The target is a glutathione S-transferase from Aureobasidium, or possibly one domain of it.

The site is largely helical. It runs from Leu19, Leu20 and Leu31, across a mostly nonpolar patch formed by Met99, Val104, Pro108, Ala144 and Val145, to the stretch from Thr148 to Arg161, which mixes polar and hydrophobic side chains. Arg112 lies near Pro108.

Target sequence: MTWKKRWWWKREVRAAAQLLGLEDLQKGEALLPSDPKVRAHSRLWSDHVNRSIVPGFYRYLQAQDEKAQIENAEELKEQISKLVDAADKSGPFFLGDKMTFVDVQMAPWVVRLRKVLQPYRGWPEPEAGSRWAKWVDAIEQDHAVRATTSTDELYLDSYERYAENRPNTSQVQRAINSGRGLP

The binder is a 70-residue minibinder with three helices, the third supplying most of the contacts.

Starting sequence: MSEEERRRIIEEEWKKIKEILEKLEDEVKKASDDVKYLYNLLKKAKPDSPEGIVALQAILLILIYILEGR

Backbone model:
Amino acid sequence: MTWKKRWWWKREVRAAAQLLGLEDLQKGEALLPSDPKVRAHSRLWSDHVNRSIVPGFYRYLQAQDEKAQIENAEELKEQISKLVDAADKSGPFFLGDKMTFVDVQMAPWVVRLRKVLQPYRGWPEPEAGSRWAKWVDAIEQDHAVRATTSTDELYLDSYERYAENRPNTSQVQRAINSGRGLP
Amino acid sequence: MSEEERRRIIEEEWKKIKEILEKLEDEVKKASDDVKYLYNLLKKAKPDSPEGIVALQAILLILIYILEGR
């Protein structure tokens, strides 16, 4: 994995997630529950998404060897299972019937599981009737998620170099220029 | 995908992102300075790659959810 892939793409998503977690909670604009125990629960599992699921996504996507792909797929499934086990048992979302902090953070990765990991690595459909299936379906039907999802072709093109584990010299150049112009 | 087709798709998707940002402008004016900062970051992005588009859409989802509520 190259440092460029970790830096500019993940940094921007992580920065936005930090703003959602820190700034909106402090200023009362967040959708997090008022109960401090439920807020702490949400922050813990948001951290799990960033520190375990997102890196697991890339490790699986970028693995070139079949044995490594199988092992990394099983690891990613385990990390997702931990998140699902922490969710409200009825759902369909993480805390119940509404999208909240963890759902919003996880949603781009739910989209990428289907649009990137499935075509490139054979990521399975959720098991019918499972709690995971219920969560995925609810996220994918969400109006804001749908409005912020691009075409299949754009996702495939965007992630092709990761799936092939290629260095991206044009991405390095654009990340440098975008760092001056973009953030 | 050809470079010309890639550029065309990026332009189309950026236009859709800008349309969503336009719809959010009134709510952003009522929001905190940090939400305004995030909004301005998205408006100035001018992505030139597929990775840029899908990254901005993930951030835009967060902004929509903050502003439109639960």

All structures and binding effects described here are computed predictions, not laboratory measurements. Each mutant is made from, and compared with, the best design so far, called the current lead.

## Mutant 1: Asp34 to Pro

The binder's Asp34, in helix 2, rests against the target's Glu23 despite their like charges. With Pro there, the predicted grip on the target is far looser, and no reliable binding arrangement emerges. Proline removes the charge repulsion, but it also lacks a backbone NH and may distort the helix. The starting design remains the current lead.

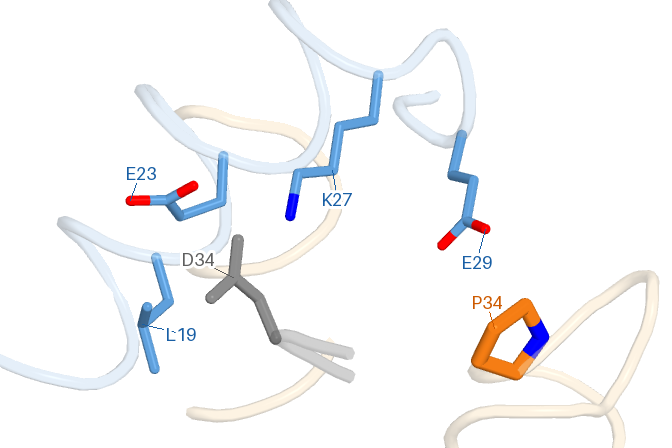
Asp34 to Pro, overlaid on the earlier pose near the target's Leu19, Glu23 and Lys27, with the old side chain gray, the new one orange and target residues blue. Only one of the repeated predictions is pictured each time, with dashes for its possible hydrogen bonds; only those that persist from model to model count as bonds in the text.

## Mutant 2: Asp48 to His and Leu60 to Ile

The binder's Asp48 lies in a loop without lasting target contact, while its Leu60, in helix 3, touches the target's Thr148. The model reports impaired binding for the pair. His48 likewise finds no partner and Ile60 still meets Thr148, but the binder shifts. The cost could lie in the altered loop or in isoleucine's lower helix preference; the two cannot be separated, and neither is kept.

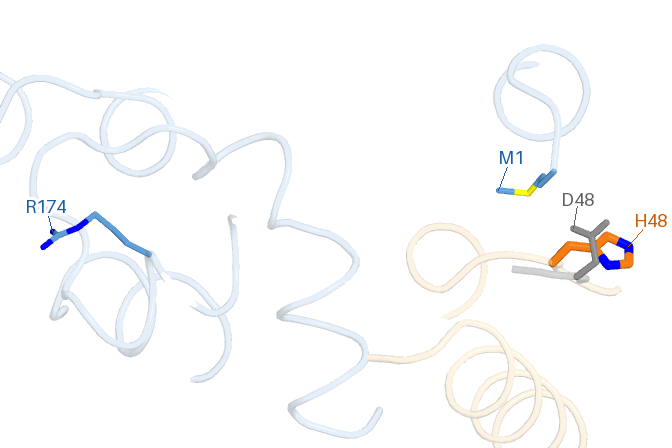
Asp48 to His, with the target's Met1 and Arg174.

## Mutant 3: Val54 to Ile

In helix 3, the binder's Val54 lies against the target's Tyr155, and its backbone hydrogen-bonds to the target's Arg112. With Ile, the binder is expected to bind about equally well. Both interactions survive, suggesting that an extra methylene is tolerated but adds little. Valine stays.

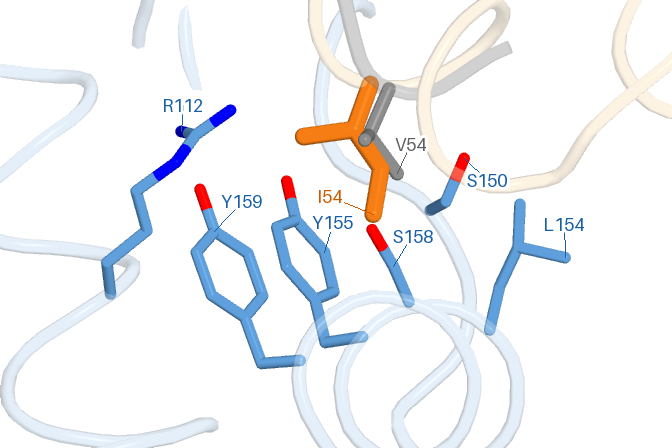
Val54 to Ile, with the target's Arg112, Leu154 and Tyr155.

## Mutant 4: Ala31 to Arg

The binder's Ala31 sits in a loop and has no regular partner on the target. The modelled interaction of the Arg mutant loses much strength against the current lead. Arg31 makes no stable contact either, and the binder's Ile62 parts from the target's Val104. These changes hardly explain so large a loss. The edit is dropped.

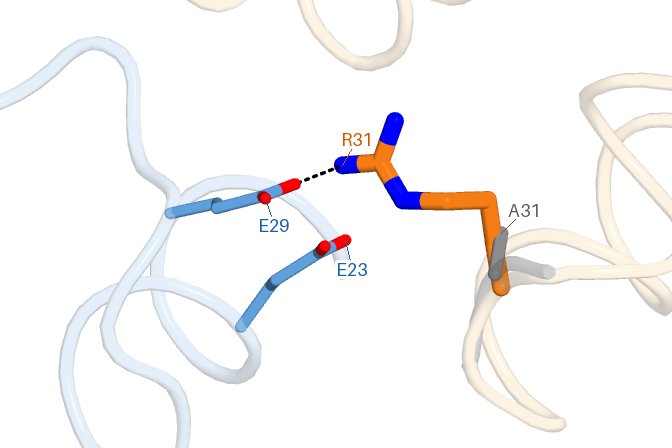
Ala31 to Arg, with the target's Glu23 and Glu29.

## Mutant 5: Pro50 to His

At the start of helix 3, the binder's Pro50 nestles against the target's Leu154, Asp157 and Ser158. The His mutant's computed grip is looser than before. His50 hydrogen-bonds to the backbone of Ser158 and reaches the target's Tyr159 and Tyr162, but leaves Leu154 and Asp157. The binder moves, breaking the salt bridge from its Arg6 to Asp157. The larger ring probably displaces this end of the interface, and the edit is discarded.

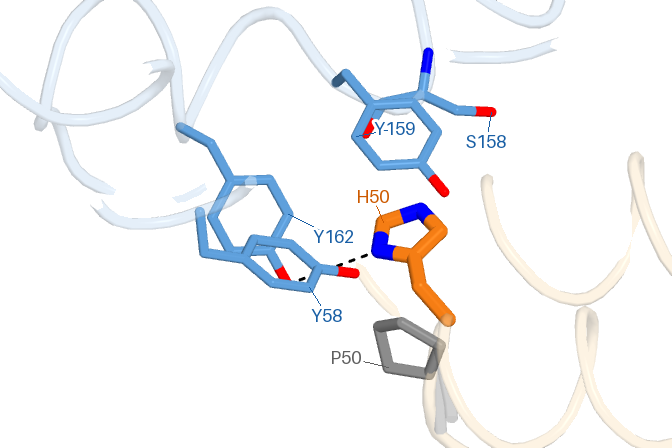
Pro50 to His, with the old binder overlaid on the new pose and the target's Ser158, Tyr159 and Tyr162 drawn.

## Mutant 6: Ile20 to Val

The binder's Ile20, in helix 1, only grazes the target's Ala147. For Val, the prediction is impaired binding. The shorter side chain loses even that touch, though so marginal a contact is a thin explanation; poorer packing within the binder may contribute. Isoleucine is retained.

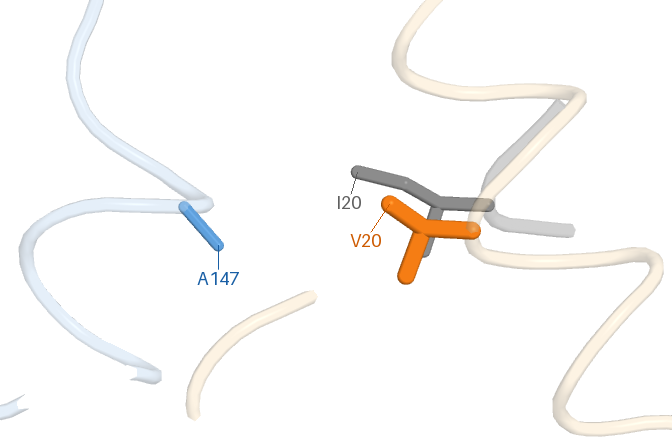
Ile20 to Val, with the target's Ala147.

## Mutant 7: Asp34 to Glu and Ala55 to Ile

The binder's Asp34 adjoins the target's Glu23, and its Ala55, in helix 3, touches the target's Trp9. If both edits are made, the binder is expected to bind far worse. Glu34 merely brushes the target's Leu25, Ile55 still meets Trp9, and in the shifted arrangement the binder's Glu51 stops packing against the target's Ser158. Extra bulk at either position could be responsible. Neither edit is carried forward.

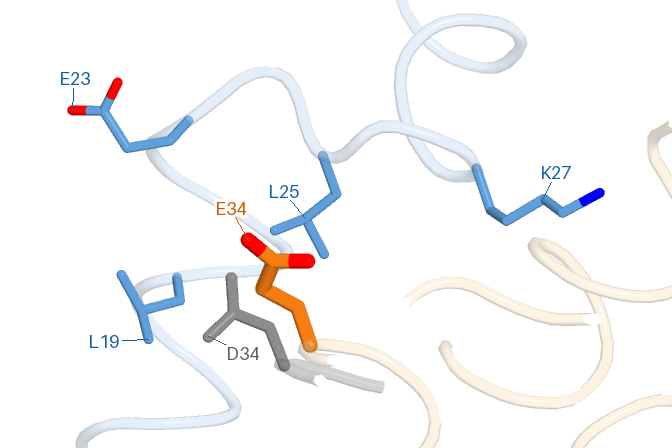
Asp34 to Glu, with the target's Leu19, Glu23, Leu25 and Lys27.

## Mutant 8: Leu61 to Trp

The binder's Leu61, midway along helix 3, sits among the target's Pro108, Ala144, Val145 and Thr148. With Trp, the predicted interaction is weaker than the current lead's. The indole keeps those neighbours, adds the target's Met99, Val104 and Ala107, and hydrogen-bonds to the Val104 backbone. Yet the binder has to move, which suggests that the ring is too large to seat comfortably. Leucine stays.

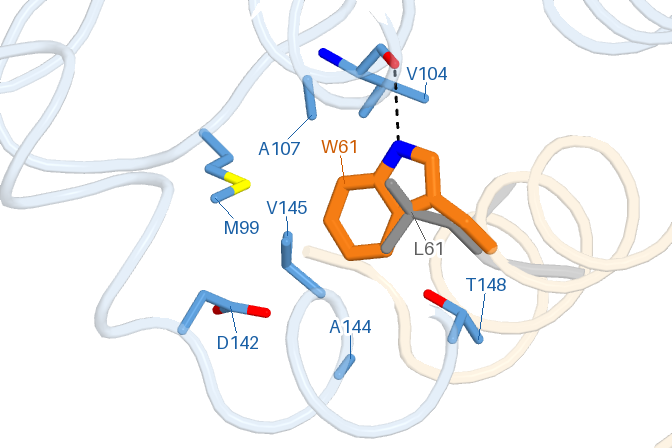
Leu61 to Trp, with the target's Met99, Val104, Ala107, Ala144, Val145 and Thr148.

## Mutant 9: Val54 to Trp

The binder's Val54 contacts the target's Tyr155 and Arg112. The Trp mutant's modelled grip is much looser. Trp54 leans on Arg112 but gives up Tyr155 and the backbone hydrogen bond. As the binder shifts, its Ala58 leaves the target's Pro108 and its Arg6 approaches the like-charged target residue Arg161. A space that accepts isoleucine apparently cannot hold an indole, so the edit is dropped.

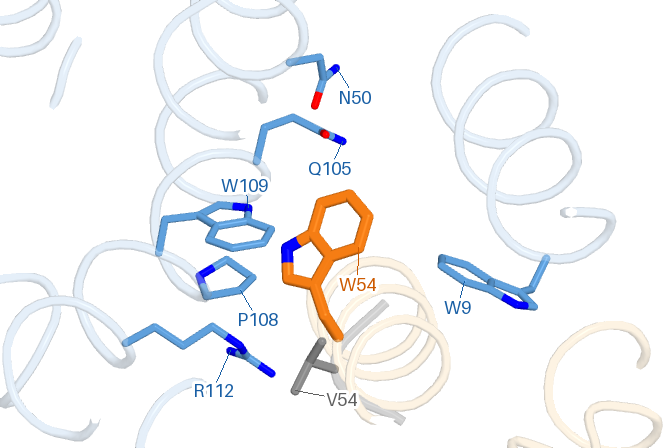
Val54 to Trp, with the old binder overlaid on the new pose and the target's Trp9, Pro108, Trp109 and Arg112 drawn.

## Mutant 10: Glu13 to Lys

From helix 1, the binder's Glu13 hydrogen-bonds to the target's Ser150. The model gives severely impaired binding for Lys, and cannot place the binder with confidence. Lysine reverses the charge and cannot accept a hydrogen bond as a carboxylate does, so it plausibly removes an anchor for this helix. Glutamate is kept.

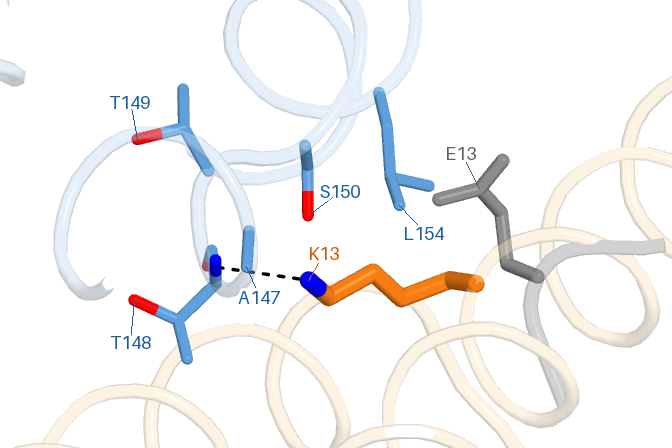
Glu13 to Lys, with the target's Thr148, Thr149, Ser150 and Leu154.

## Mutant 11: Leu61 to Ala

The binder's Leu61 fills the space between the target's Pro108, Ala144, Val145 and Thr148. If it becomes Ala, the binder is predicted to bind far worse. Of those partners only Thr148 remains, and the binder moves, its Tyr65 leaving the target's Leu31. A methyl group probably leaves the hollow unfilled. Taken with the tryptophan result, this points to a medium-sized hydrophobic side chain, and leucine stays.

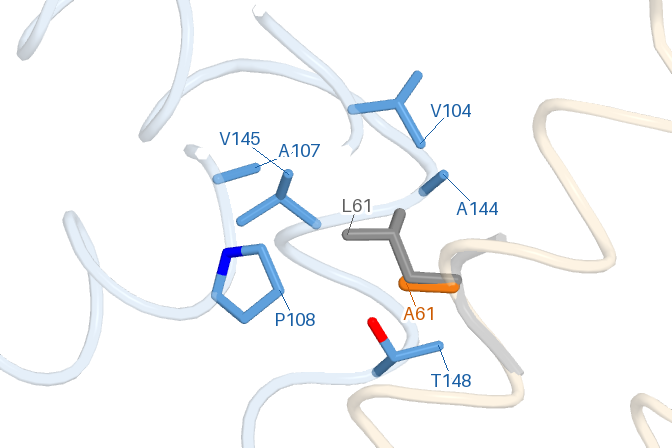
Leu61 to Ala, with the target's Pro108, Ala144, Val145 and Thr148.

## Mutant 12: Ala58 to Asp

The binder's Ala58, in helix 3, touches the target's Pro108. The Asp mutant's computed interaction gains strength over the current lead. Asp58 keeps that contact and forms a salt bridge with the target's Arg112. The binder loses the backbone hydrogen bond from Val54 to Arg112, and its Ile62 leaves the target's Val104, but a charged partner for the arginine seems to outweigh both losses. This mutant becomes the current lead.

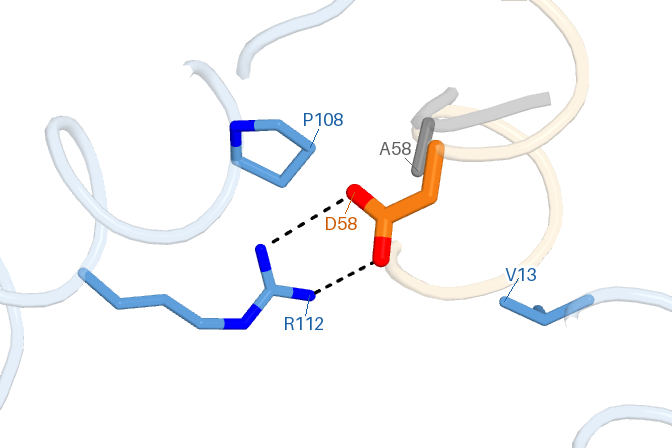
Ala58 to Asp, with the target's Val13, Pro108 and Arg112.

## Mutant 13: Val35 to Asn

In the current lead, the binder's Val35 in helix 2 rests against the target's Glu23. With Asn, the predicted grip is far looser, and no dependable placement is found. Asparagine is polar and a poor helix former, so it may unsettle both the local packing and the helix itself. The edit is not kept.

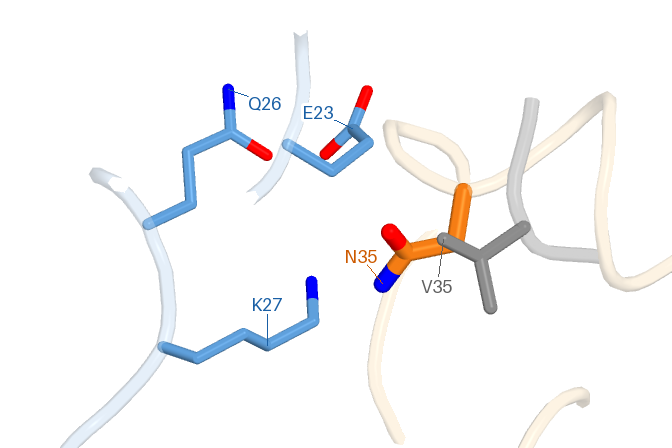
Val35 to Asn, overlaid on the earlier pose, with the target's Glu23, Gln26 and Lys27.

## Mutant 14: Ile53 to Leu

The binder's Ile53, in helix 3, lies against the target's Leu154. For Leu, the model indicates impaired binding. Leu53 still touches Leu154, while the binder's Gln57 loses a contact with the target's Thr149. The two isomers differ only in branching, so a subtle matter of fit is plausible, though the contacts offer little explanation. Isoleucine stays.

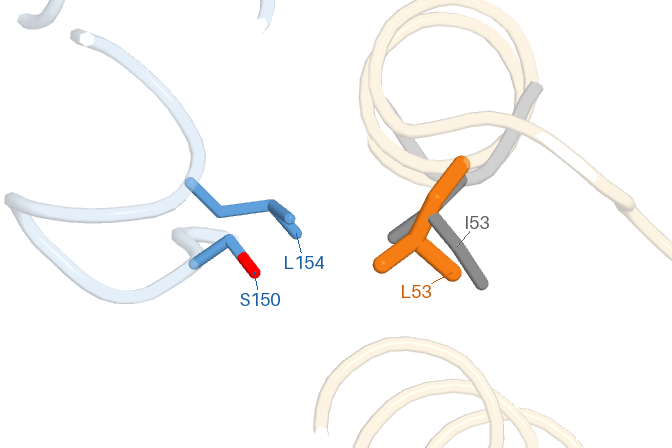
Ile53 to Leu, with the target's Ser150 and Leu154.

## Mutant 15: Pro50 to Ser

The binder's Pro50 now touches the target's Leu154, Asp157 and Ser158, with a backbone hydrogen bond to the last. If it becomes Ser, the binder is expected to bind better. Ser50 keeps all three neighbours and hydrogen-bonds to Asp157, against which the binder's Arg6 now also packs. Unlike histidine, serine appears small enough to offer a polar group without displacing the helix. This mutant is the new current lead.

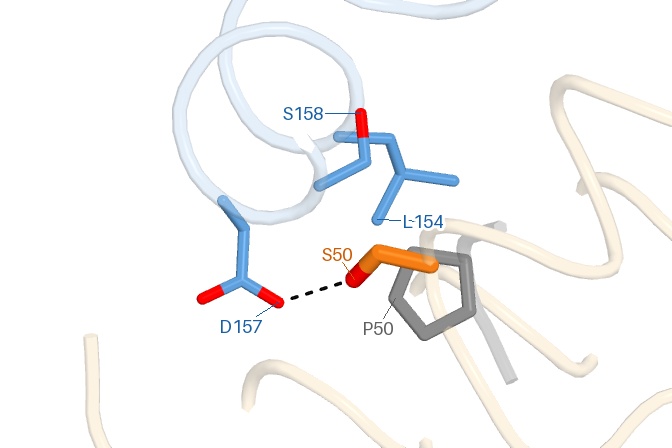
Pro50 to Ser, with the target's Leu154, Asp157 and Ser158.

## Mutant 16: Ile9 to Leu and Ser50 to Pro

The binder's Ile9, in helix 1, touches the target's Glu153 and Leu154, and its Ser50 hydrogen-bonds to the target's Asp157. The double mutant's predicted interaction roughly keeps the strength of the current lead. Leu9 has the same partners, while Pro50 trades the Asp157 bond for a backbone bond to the target's Ser158. Leu9 may offset the return to proline, or serine's advantage may be modest; leucine is not tested alone. The current lead is unchanged.

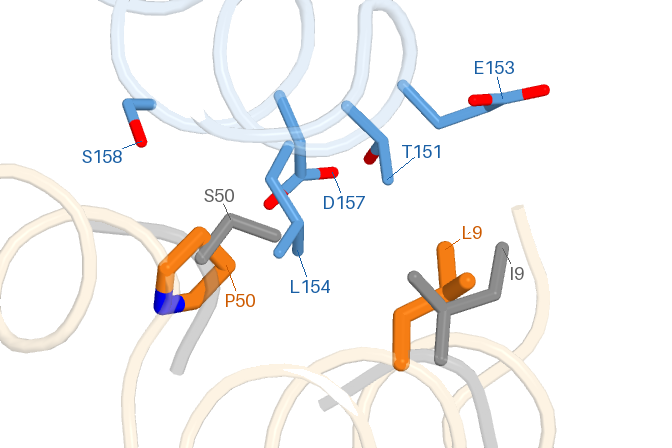
Ser50 to Pro and Ile9 to Leu, with the target's Glu153, Leu154, Asp157 and Ser158.

## Mutant 17: Gln57 to Leu and Tyr65 to Phe

Both positions are in the binder's helix 3. Gln57 touches the target's Thr148 and Ser150 and hydrogen-bonds to the Ser150 backbone. Tyr65 lies among the target's Leu31, Met99, Val104 and Ala144 and hydrogen-bonds to its Asp142. The double mutant's modelled grip is tighter than before.

Both hydrogen bonds disappear. Leu57 keeps the same neighbours, and Phe65 exchanges Ala144 for the target's Thr100. The binder resettles, bringing its Asp34 to the target's Lys27, its Ile66 to Leu31, and its Glu68 into a hydrogen bond with the target's His143. Burying nonpolar groups may be cheaper here than stripping water from polar ones, though neither edit can be credited alone. Both enter the current lead.

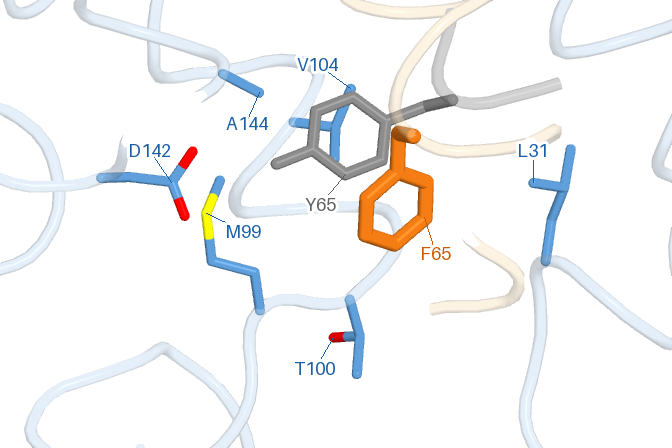
Tyr65 to Phe, with the target's Leu31, Met99, Thr100, Val104, Asp142 and Ala144.

## Mutant 18: Leu41 to Tyr

The binder's Leu41, in helix 2, has no persistent target contact. For Tyr, the model reports essentially unaltered binding. Tyr41 reaches the target's Trp8 and Glu12, but the binder shifts, separating its Leu61 from the target's Val104 and its Phe65 from the target's Thr100. Gains at the rim probably cancel losses at the centre, and the edit is not kept.

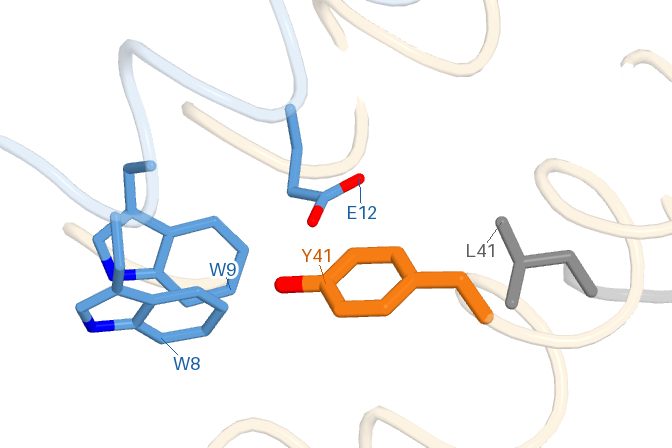
Leu41 to Tyr, with the target's Trp8, Trp9 and Glu12.

## The final design

The best design is Mutant 17, which carries Pro50 to Ser, Gln57 to Leu, Ala58 to Asp and Tyr65 to Phe. It is predicted to bind far better than the starting design, and its interface is modelled with confidence.

Final sequence: MSEEERRRIIEEEWKKIKEILEKLEDEVKKASDDVKYLYNLLKKAKPDSSEGIVALLDILLILIFILEGR

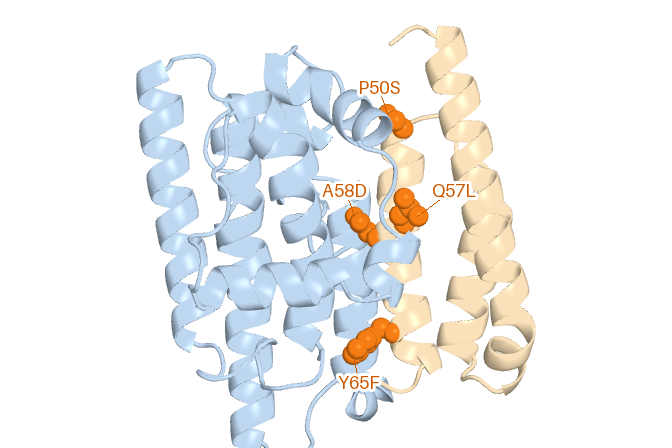
The final complex, with the target pale blue, the binder pale orange and the side chains that differ from the start as orange spheres.

## What the target asks of a binder

The predictions favor a helix with a closely fitted hydrophobic face. On the binder, position 61 suits leucine, filling the hollow around the target's Pro108 and Val145. Position 54 takes valine or isoleucine against the target's Tyr155, and position 53 prefers isoleucine against its Leu154. Leu57 and Phe65, favored as a pair, extend this face toward the target's Thr148 and Met99.

They also favor well-placed polar groups: aspartate at binder position 58 for the target's Arg112, glutamate at 13 for its Ser150, and a small residue at 50, preferably serine, for its Asp157, which also pairs with the binder's Arg6.

The modelled results argue against tryptophan at binder positions 54 and 61, alanine at 61, histidine at 50 and charge reversal at 13. They also discourage poor helix formers at 34 and 35, arginine at 31 and valine at 20. Added contacts alone do not ensure stronger predicted binding, especially when a bulky side chain gains them by moving the binder.